The target is a bacterial protein containing a PadR-type transcription regulator N-terminal domain, and the sequence used here may be just one domain of it. The binder is a nanobody of 125 residues.

Target sequence: MPRKDSIDIGELTDSAFYILSSVIEEKHGYLIMKTIEKFTNNEVVIGPASLYTTLKKLLAAELVVLSSDTDESKKVYKITEKGTEMLKKAIERKKQMVKFAEKFLG

Starting nanobody: DVQLVESGGGLVQPGGSLRLSCAASGRTVSDDIMGWFRQAPGKAREFVVAIFWDGGTIDAVSLEGRFTISRDNAKNTVYLQINSLRPEDTAVYYCASEDRYSGGGLISEEDVDYWGQGTLVTVSS

Structure prediction before any mutation:
């Protein structure tokens, strides 16, 4: 059995999931918002206050880092290896949730 | 040429209220991320509150909602309303701005593109 008590079982919120996915290729914050809107056909809209609050949490958890790109003073975010592992686990969890629901849909 | 000019600082009693103003020129307050920082004597400058182009706000959790940012787009001005003032709120208060495309969110000093000169708030008994 996994040791749940010694490991943070933090689940990515939907917003964190989208934000983390969008910075697999490094992006500044405004482009993160626009990427999410574009690829979800505006079904997911993350406002700037929510975005930057979430980015602060992701930075603190070491799931993203600020890139060394200082051109034009833009803050550029990129997923870390730890973030990539977390995202892969979240993807697999979502696949199992879909399989579970599909088992009972008739 | 960008200028942020704070006003409204002064001496206030504990429990009182004060409103600071920041008149901007060279940029439009509704296009940027606007906010306030403060620096108490002997301390690092710290984030207080920010307002984003869509009107959303972030504030420092430790301030317990006593600090409210607002803006008047017609006057190109942002305000900081400070309520229930305490001696530890004594500080120089700085208006700050960040281009929305800079991507920092105006939460730390490193995010700031333009600073005002600061206005002193002193809270005494």
């Amino acid at each position: 059995m996994p040791r749940k008590d010694s490991i943070d079982i933090g689940e990515l919120t939907d917003s964190a999931f989208y934000i983390l996915s969008s910075v697999i290729e490094e992006k500044h914050g405004y482009l993160i918002m626009k990427t999410i809107e574009k690829f979800t056909n505006n079904e997911v809209v993350i406002g700037p206050a929510s975005l930057y609050t979430t980015l602060k949490k992701l930075l603190a958890a070491e799931l993203v880092v600020l890139s060394s790109d200082t051109d034009e003073s833009k803050k550029v975010y990129k997923i870390t290896e730890k973030g990539t592992e977390m995202l892969k686990k979240a993807i697999e969890r979502k696949k199992q949730m879909v399989k579970f629901a599909e088992k009972f849909l008739g | 040429d960008v200028q942020l000019v704070e006003s409204g600082g002064g001496l206030v009693q504990p429990g009182g209220s004060l409103r600071l103003s920041c008149a901007a020129s060279g940029r439009t307050v509704s296009d940027d991320i606007m906010g306030w920082f403060r620096q108490a004597p002997g301390k690092a400058r710290e984030f207080v509150v920010a307002i984003f182009w869509d009107g959303g706000t972030i504030d420092a959790v430790s301030l317990e909602g006593r600090f409210t940012i607002s803006r008047d787009n017609a006057k190109n001005t942002v305000y900081l309303q400070i309520n229930s003032l305490r001696p530890e709120d004594t500080a120089v208060y700085y208006c700050a701005s960040e281009d929305r495309y800079s991507g920092g969110g105006l939460i730390s000093e490193e995010d700031v593109d333009y600073w005002g000169q600061g206005t002193l708030v002193t809270v005494s008994s």

The site combines helical target residues (G29, Y30, M33, P48, A49, Y52, T53, K56 and L59) with L66 and Y77 on strands and H28, K74 and K75 in loops. The nanobody meets it mainly through its CDR2 and CDR3 loops. Numbering runs sequentially along each chain and follows no antibody scheme.

All structures and binding effects described here come from computation, and none has been measured. Each mutant is compared with the parent sequence, meaning the best design up to that point.

## Mutant 1: G56L

Binder G56, in CDR2, only grazes target A49. With G56L, the nanobody is expected to be a much weaker binder. No reliable bound arrangement emerges, perhaps because the loop needs glycine's flexibility or has no room for leucine.

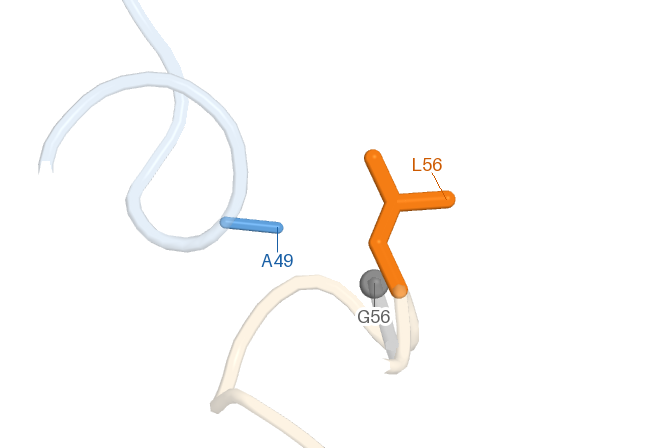
G56L beside target A49, with the old side chain in gray, the new one in orange and target residues in blue. These views use one predicted model apiece and draw its polar contacts as dashes; the discussion ignores those that don't recur across predictions.

## Mutant 2: D54Y

D54Y changes a CDR2 aspartate that rests against target P48. A much weaker binder is expected, and the model cannot place it with confidence. The ring may be too bulky here, or the aspartate may help shape the loop.

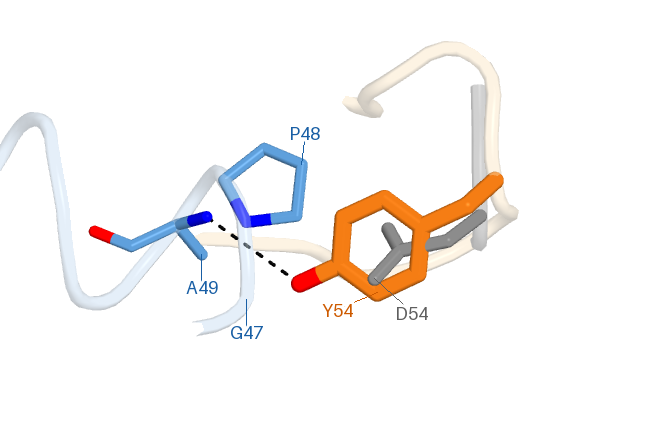
D54Y with target G47, P48 and A49.

## Mutant 3: Y101I

In CDR3, Y101I replaces a tyrosine lying against target Y30. Predicted binding is about the same, and the edit is not kept. Isoleucine also lies against that ring, suggesting that a sizeable nonpolar side chain can serve without being aromatic.

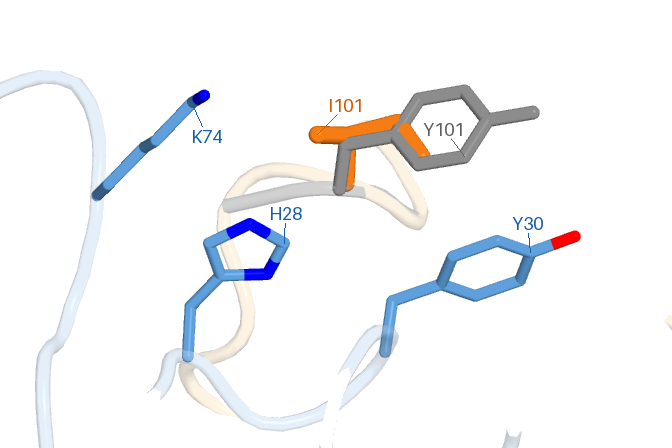
Y101I with target H28, Y30 and K74.

## Mutant 4: G103D

G103D adds an acidic side chain to a CDR3 glycine that makes a backbone hydrogen bond to target Y77. This mutant is expected to be a weaker binder. The aspartate keeps that bond, touches target H28 and G29, and hydrogen-bonds to H28, Y52 and the backbone of Y30. Binder R100, however, loses contact with target Y30. The new bonds may not repay the cost of crowding the loop and stripping water from a charge.

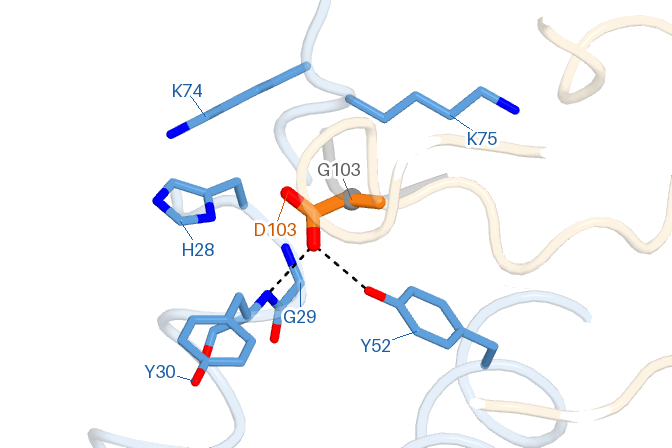
G103D among target H28, G29, Y30, Y52, K74 and K75.

## Mutant 5: R100K

Binder R100 leans on target Y30, and R100K preserves its positive charge. The result is expected to be a stronger binder and becomes the parent sequence. Lysine holds the same contact, while binder S102 and D111 gain contacts with target K74 and K75, respectively, and binder G104 forms a backbone hydrogen bond to target Y77. The slimmer side chain may let CDR3 settle more closely.

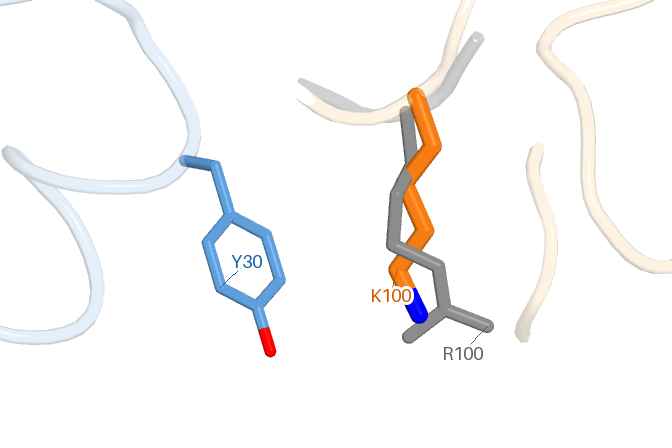
R100K next to target Y30.

## Mutant 6: F52Y

F52Y adds a hydroxyl to the CDR2 ring that covers target P48, A49 and Y52. The expected binding is essentially unchanged, so phenylalanine stays. Tyrosine covers the same residues; elsewhere, binder I58 reaches target T53 and binder D111 leaves target K75. The shared ring appears to do the work.

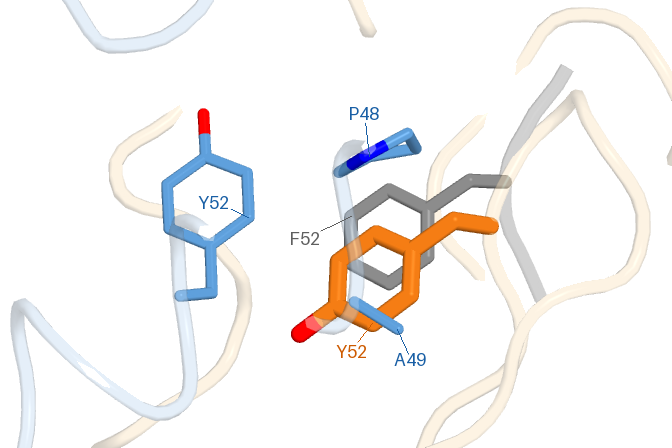
F52Y with target P48, A49 and Y52.

## Mutant 7: K100E

K100E reverses the charge of the binder lysine resting on target Y30. The nanobody is now expected to be a far weaker binder. Glutamate only brushes target Y30 and Y52. Binder I58 loses target Y52, binder S102 loses target K74, and the backbone bond to target Y77 shifts from binder G104 to G103. Arginine and lysine both offer a long, positively charged chain, which probably suits the aromatic ring better than a carboxylate does.

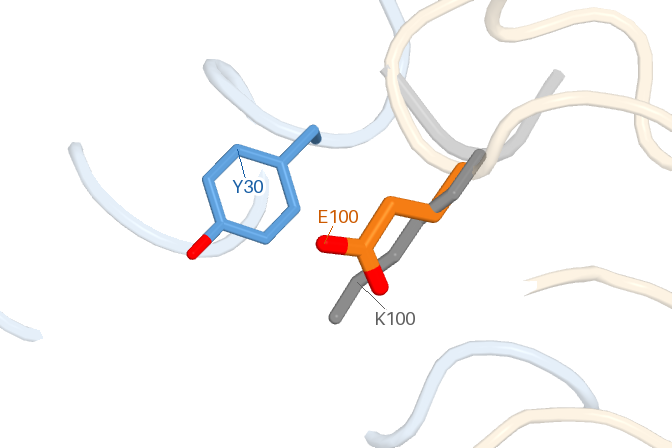
K100E next to target Y30.

## Mutant 8: G103E

In the parent sequence, binder G103 has only glancing contact with target Y52 and K75. G103E is expected to yield a much weaker binder, and no dependable complex is obtained. Together with G103D, this suggests that the position lacks space or tolerates negative charge poorly, although these edits cannot separate the two explanations.

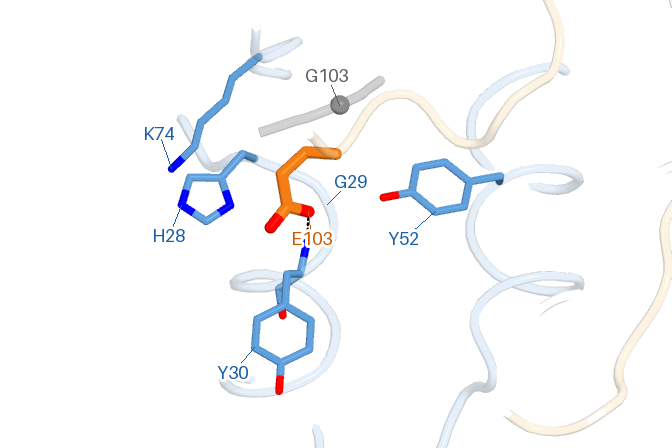
G103E among target H28, G29, Y30, Y52 and K74.

## Mutant 9: Y101S

Binder Y101 now makes a backbone hydrogen bond to target H28 as well as touching Y30. Shortening it with Y101S gives what is expected to be a weaker binder. Serine merely skims target H28 and K74, binder S102 loses target K74, and the bond to target Y77 again moves from binder G104 to G103. Unlike isoleucine, serine seems too small and polar to cover target Y30.

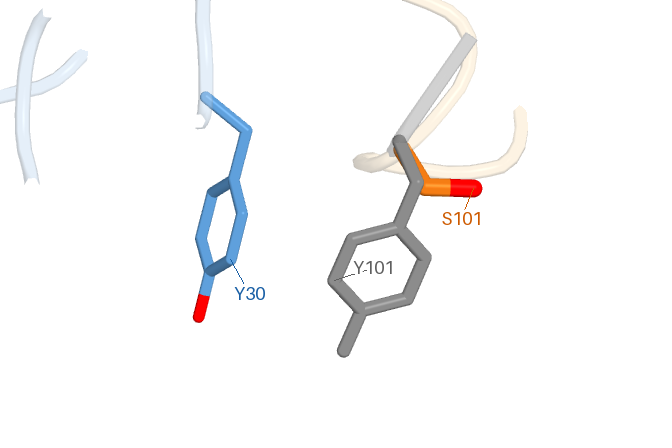
Y101S near target Y30.

## Mutant 10: G104T

G104T introduces a small branched side chain where the binder backbone hydrogen-bonds to target Y77. A stronger binder is expected, and the edit joins R100K in the parent sequence. Threonine retains the bond and adds contact with target K75, although binder S102 loses target K74 and binder D111 loses its salt bridge to target K75. Threonine may fill spare space while steadying the bonded backbone.

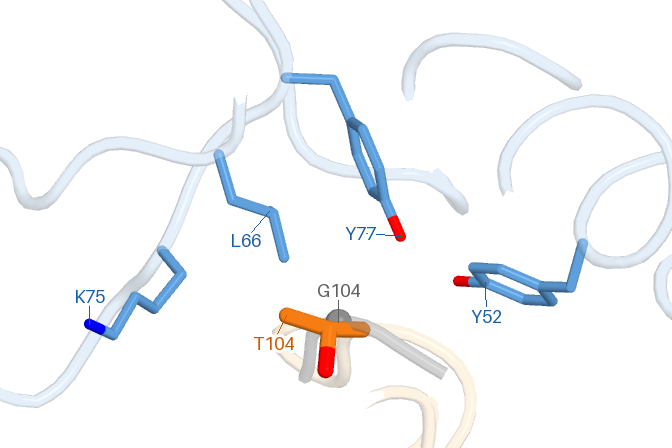
G104T with target Y52, L66, K75 and Y77.

## Mutant 11: I107E

Binder I107, in CDR3, lies at the edge of contact with target L59 and Y77. After I107E, the design is expected to be a much weaker binder. Glutamate touches target K56 without forming a salt bridge, and binder D111 loses contact with target K75. Despite the nearby lysine, this partly nonpolar patch seems to prefer a hydrocarbon side chain.

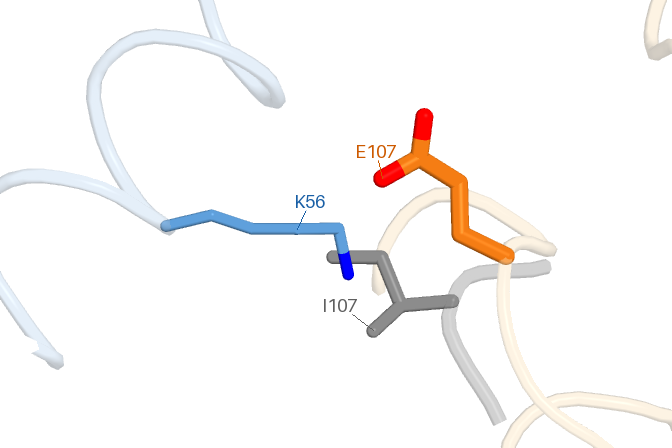
I107E near target K56, with the old binder superimposed on the new pose.

## Mutant 12: V29I

V29I slightly enlarges a CDR1 residue that has no consistent contact with the target. This mutant is expected to be a stronger binder and is carried forward. Isoleucine makes no steady contact either, but binder S102 gains a hydrogen bond to target K74, and binder I107 and D111 now touch target K56 and K74, respectively. The effect is presumably indirect, perhaps through internal packing that positions the loops.

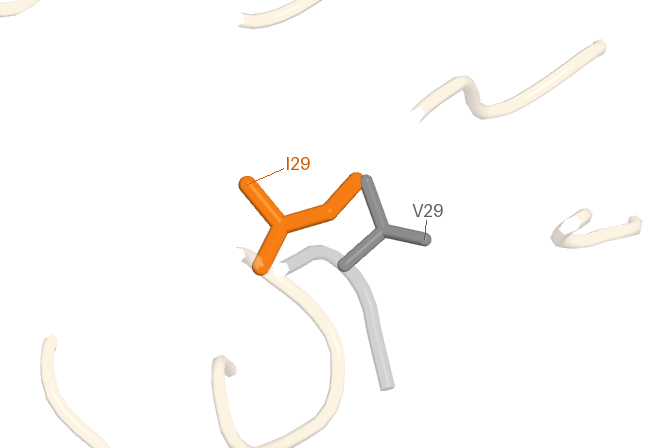
V29I, with no target residue close enough to be drawn.

## Mutant 13: D113E

Binder D113, late in CDR3, forms a salt bridge with target K74, and D113E lengthens it by one methylene. The expectation is a weaker binder. Glutamate has no steady target contact, and binder S102 loses its hold on target H28 and K74. New contacts from binder Y101, T104 and I107 to target H28, K75 and Y52, respectively, apparently fail to compensate. The bridge seems to depend on reach as well as charge.

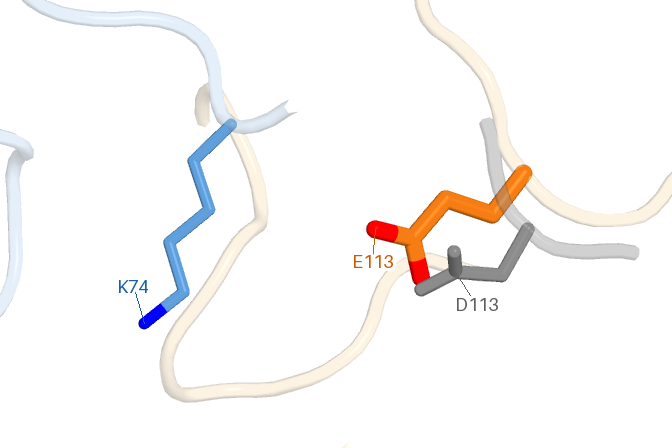
D113E near target K74.

## Mutant 14: D54L

D54L puts an aliphatic side chain in place of the binder aspartate against target P48. It is expected to make the nanobody a far weaker binder, and the bound position becomes uncertain. Since tyrosine fares similarly, the small polar aspartate may support the CDR2 turn in a way that larger, more hydrophobic residues cannot.

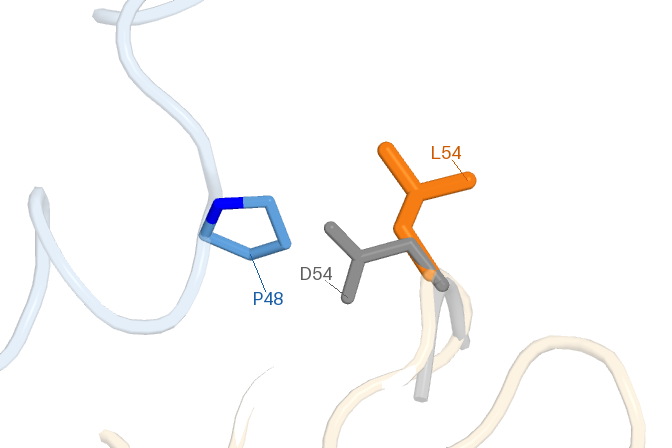
D54L beside target P48.

## Mutant 15: D99L

D99L removes a CDR3 charge that is only marginally in contact with target K74. The mutant is expected to be a much weaker binder. Leucine finds no steady partner on the target, and binder S102 loses its contacts with target H28 and K74. The aspartate may organize CDR3 or attract the lysine from a distance.

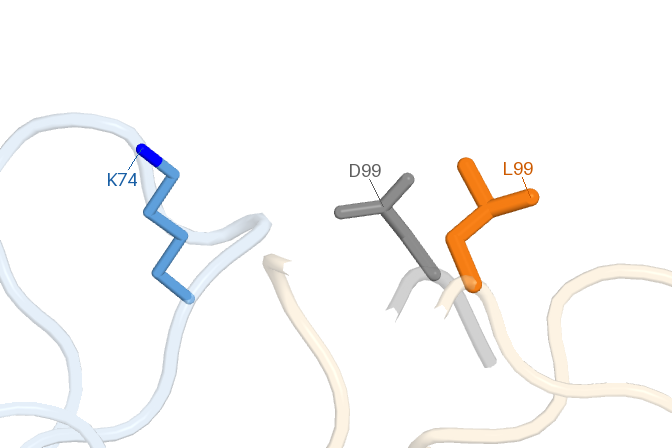
D99L near target K74.

## Mutant 16: Y101N

Y101N substitutes a small amide for the binder ring against target Y30. Here a far weaker binder is expected. Asparagine makes only slight contact with target H28 and Y30, and neighboring binder S102 lets go of target H28 and K74. With isoleucine tolerated and serine disfavored, the likely requirement is nonpolar bulk.

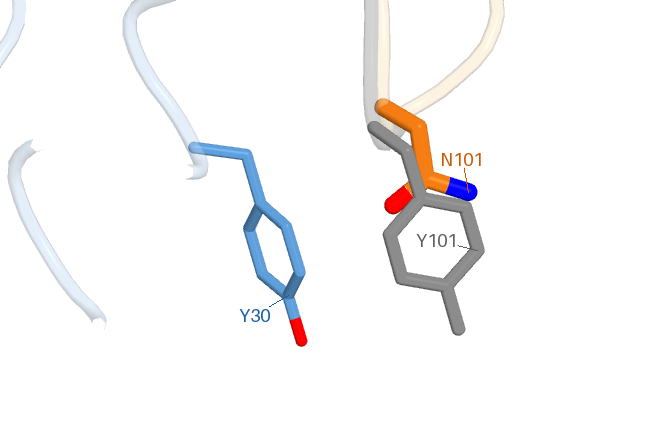
Y101N near target Y30.

## Mutant 17: S108Y

Binder S108, in CDR3, lightly brushes target L66 and K75. S108Y is expected to produce a much weaker binder. Tyrosine instead grazes target K56 and L59, and although binder T104 gains contact with target K75, binder S102 loses target H28 and K74. The large ring probably displaces the loop without finding a snug fit of its own.

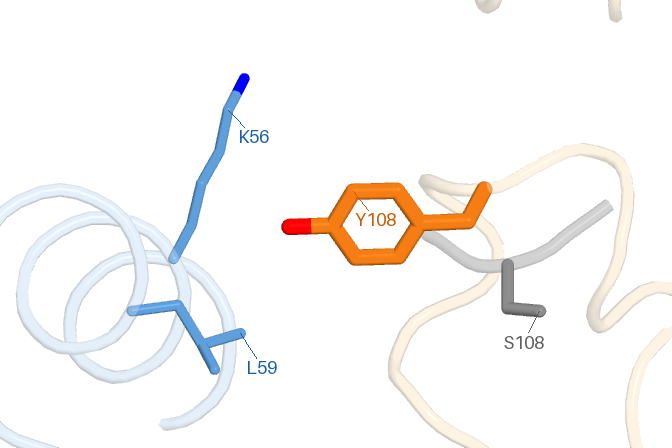
S108Y near target K56 and L59, with the old binder superimposed on the new pose.

## The resulting design

The best design is mutant 12, which carries V29I, R100K and G104T. It is expected to be a much stronger binder than the starting nanobody, and its interface is predicted with confidence.

Final nanobody: DVQLVESGGGLVQPGGSLRLSCAASGRTISDDIMGWFRQAPGKAREFVVAIFWDGGTIDAVSLEGRFTISRDNAKNTVYLQINSLRPEDTAVYYCASEDKYSGTGLISEEDVDYWGQGTLVTVSS

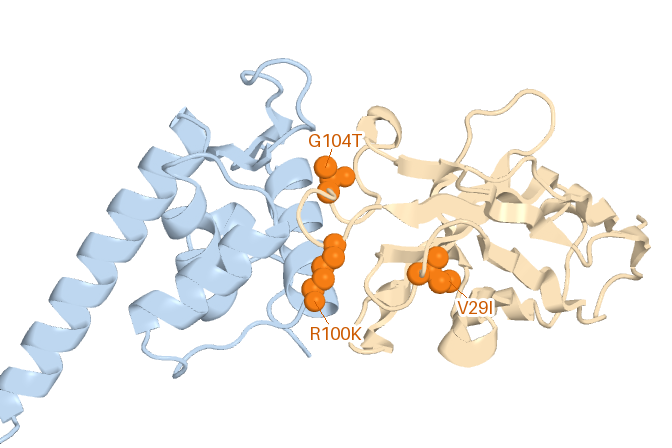
The whole final complex, with the target in pale blue, the binder in pale orange and side chains that differ from the start as orange spheres.

## What the target asks of a binder

The predictions favor aromatic and aliphatic cover over the target's helices. Binder F52, where tyrosine serves equally, and I58 cover target A49 and Y52, while binder W53 spans target Y30, M33 and P48. W53 and I58 were not varied, so their importance is inferred from contacts alone. Target Y30 is best met by lysine at binder position 100 and a large nonpolar residue at 101. Binder I107 suits target K56 and L59.

Around the target's loops and strands, the models favor precisely placed polar groups. Binder S102 hydrogen-bonds to target H28 and K74, and the backbones of binder G103 and T104 bond to target Y52 and Y77, respectively, with the threonine also touching target L66. Binder E110, D111 and D113 engage target K74 and K75, and aspartate is preferred to glutamate at 113. Away from the interface, isoleucine is favored over valine at binder position 29.

The predictions disfavor acids at binder positions 100, 103 and 107, small polar residues at 101, bulky replacements for G56 or S108, and hydrophobic replacements for D54 or D99. Several of these residues hardly touch the target, so sparse contact is no sign that a position is free to change.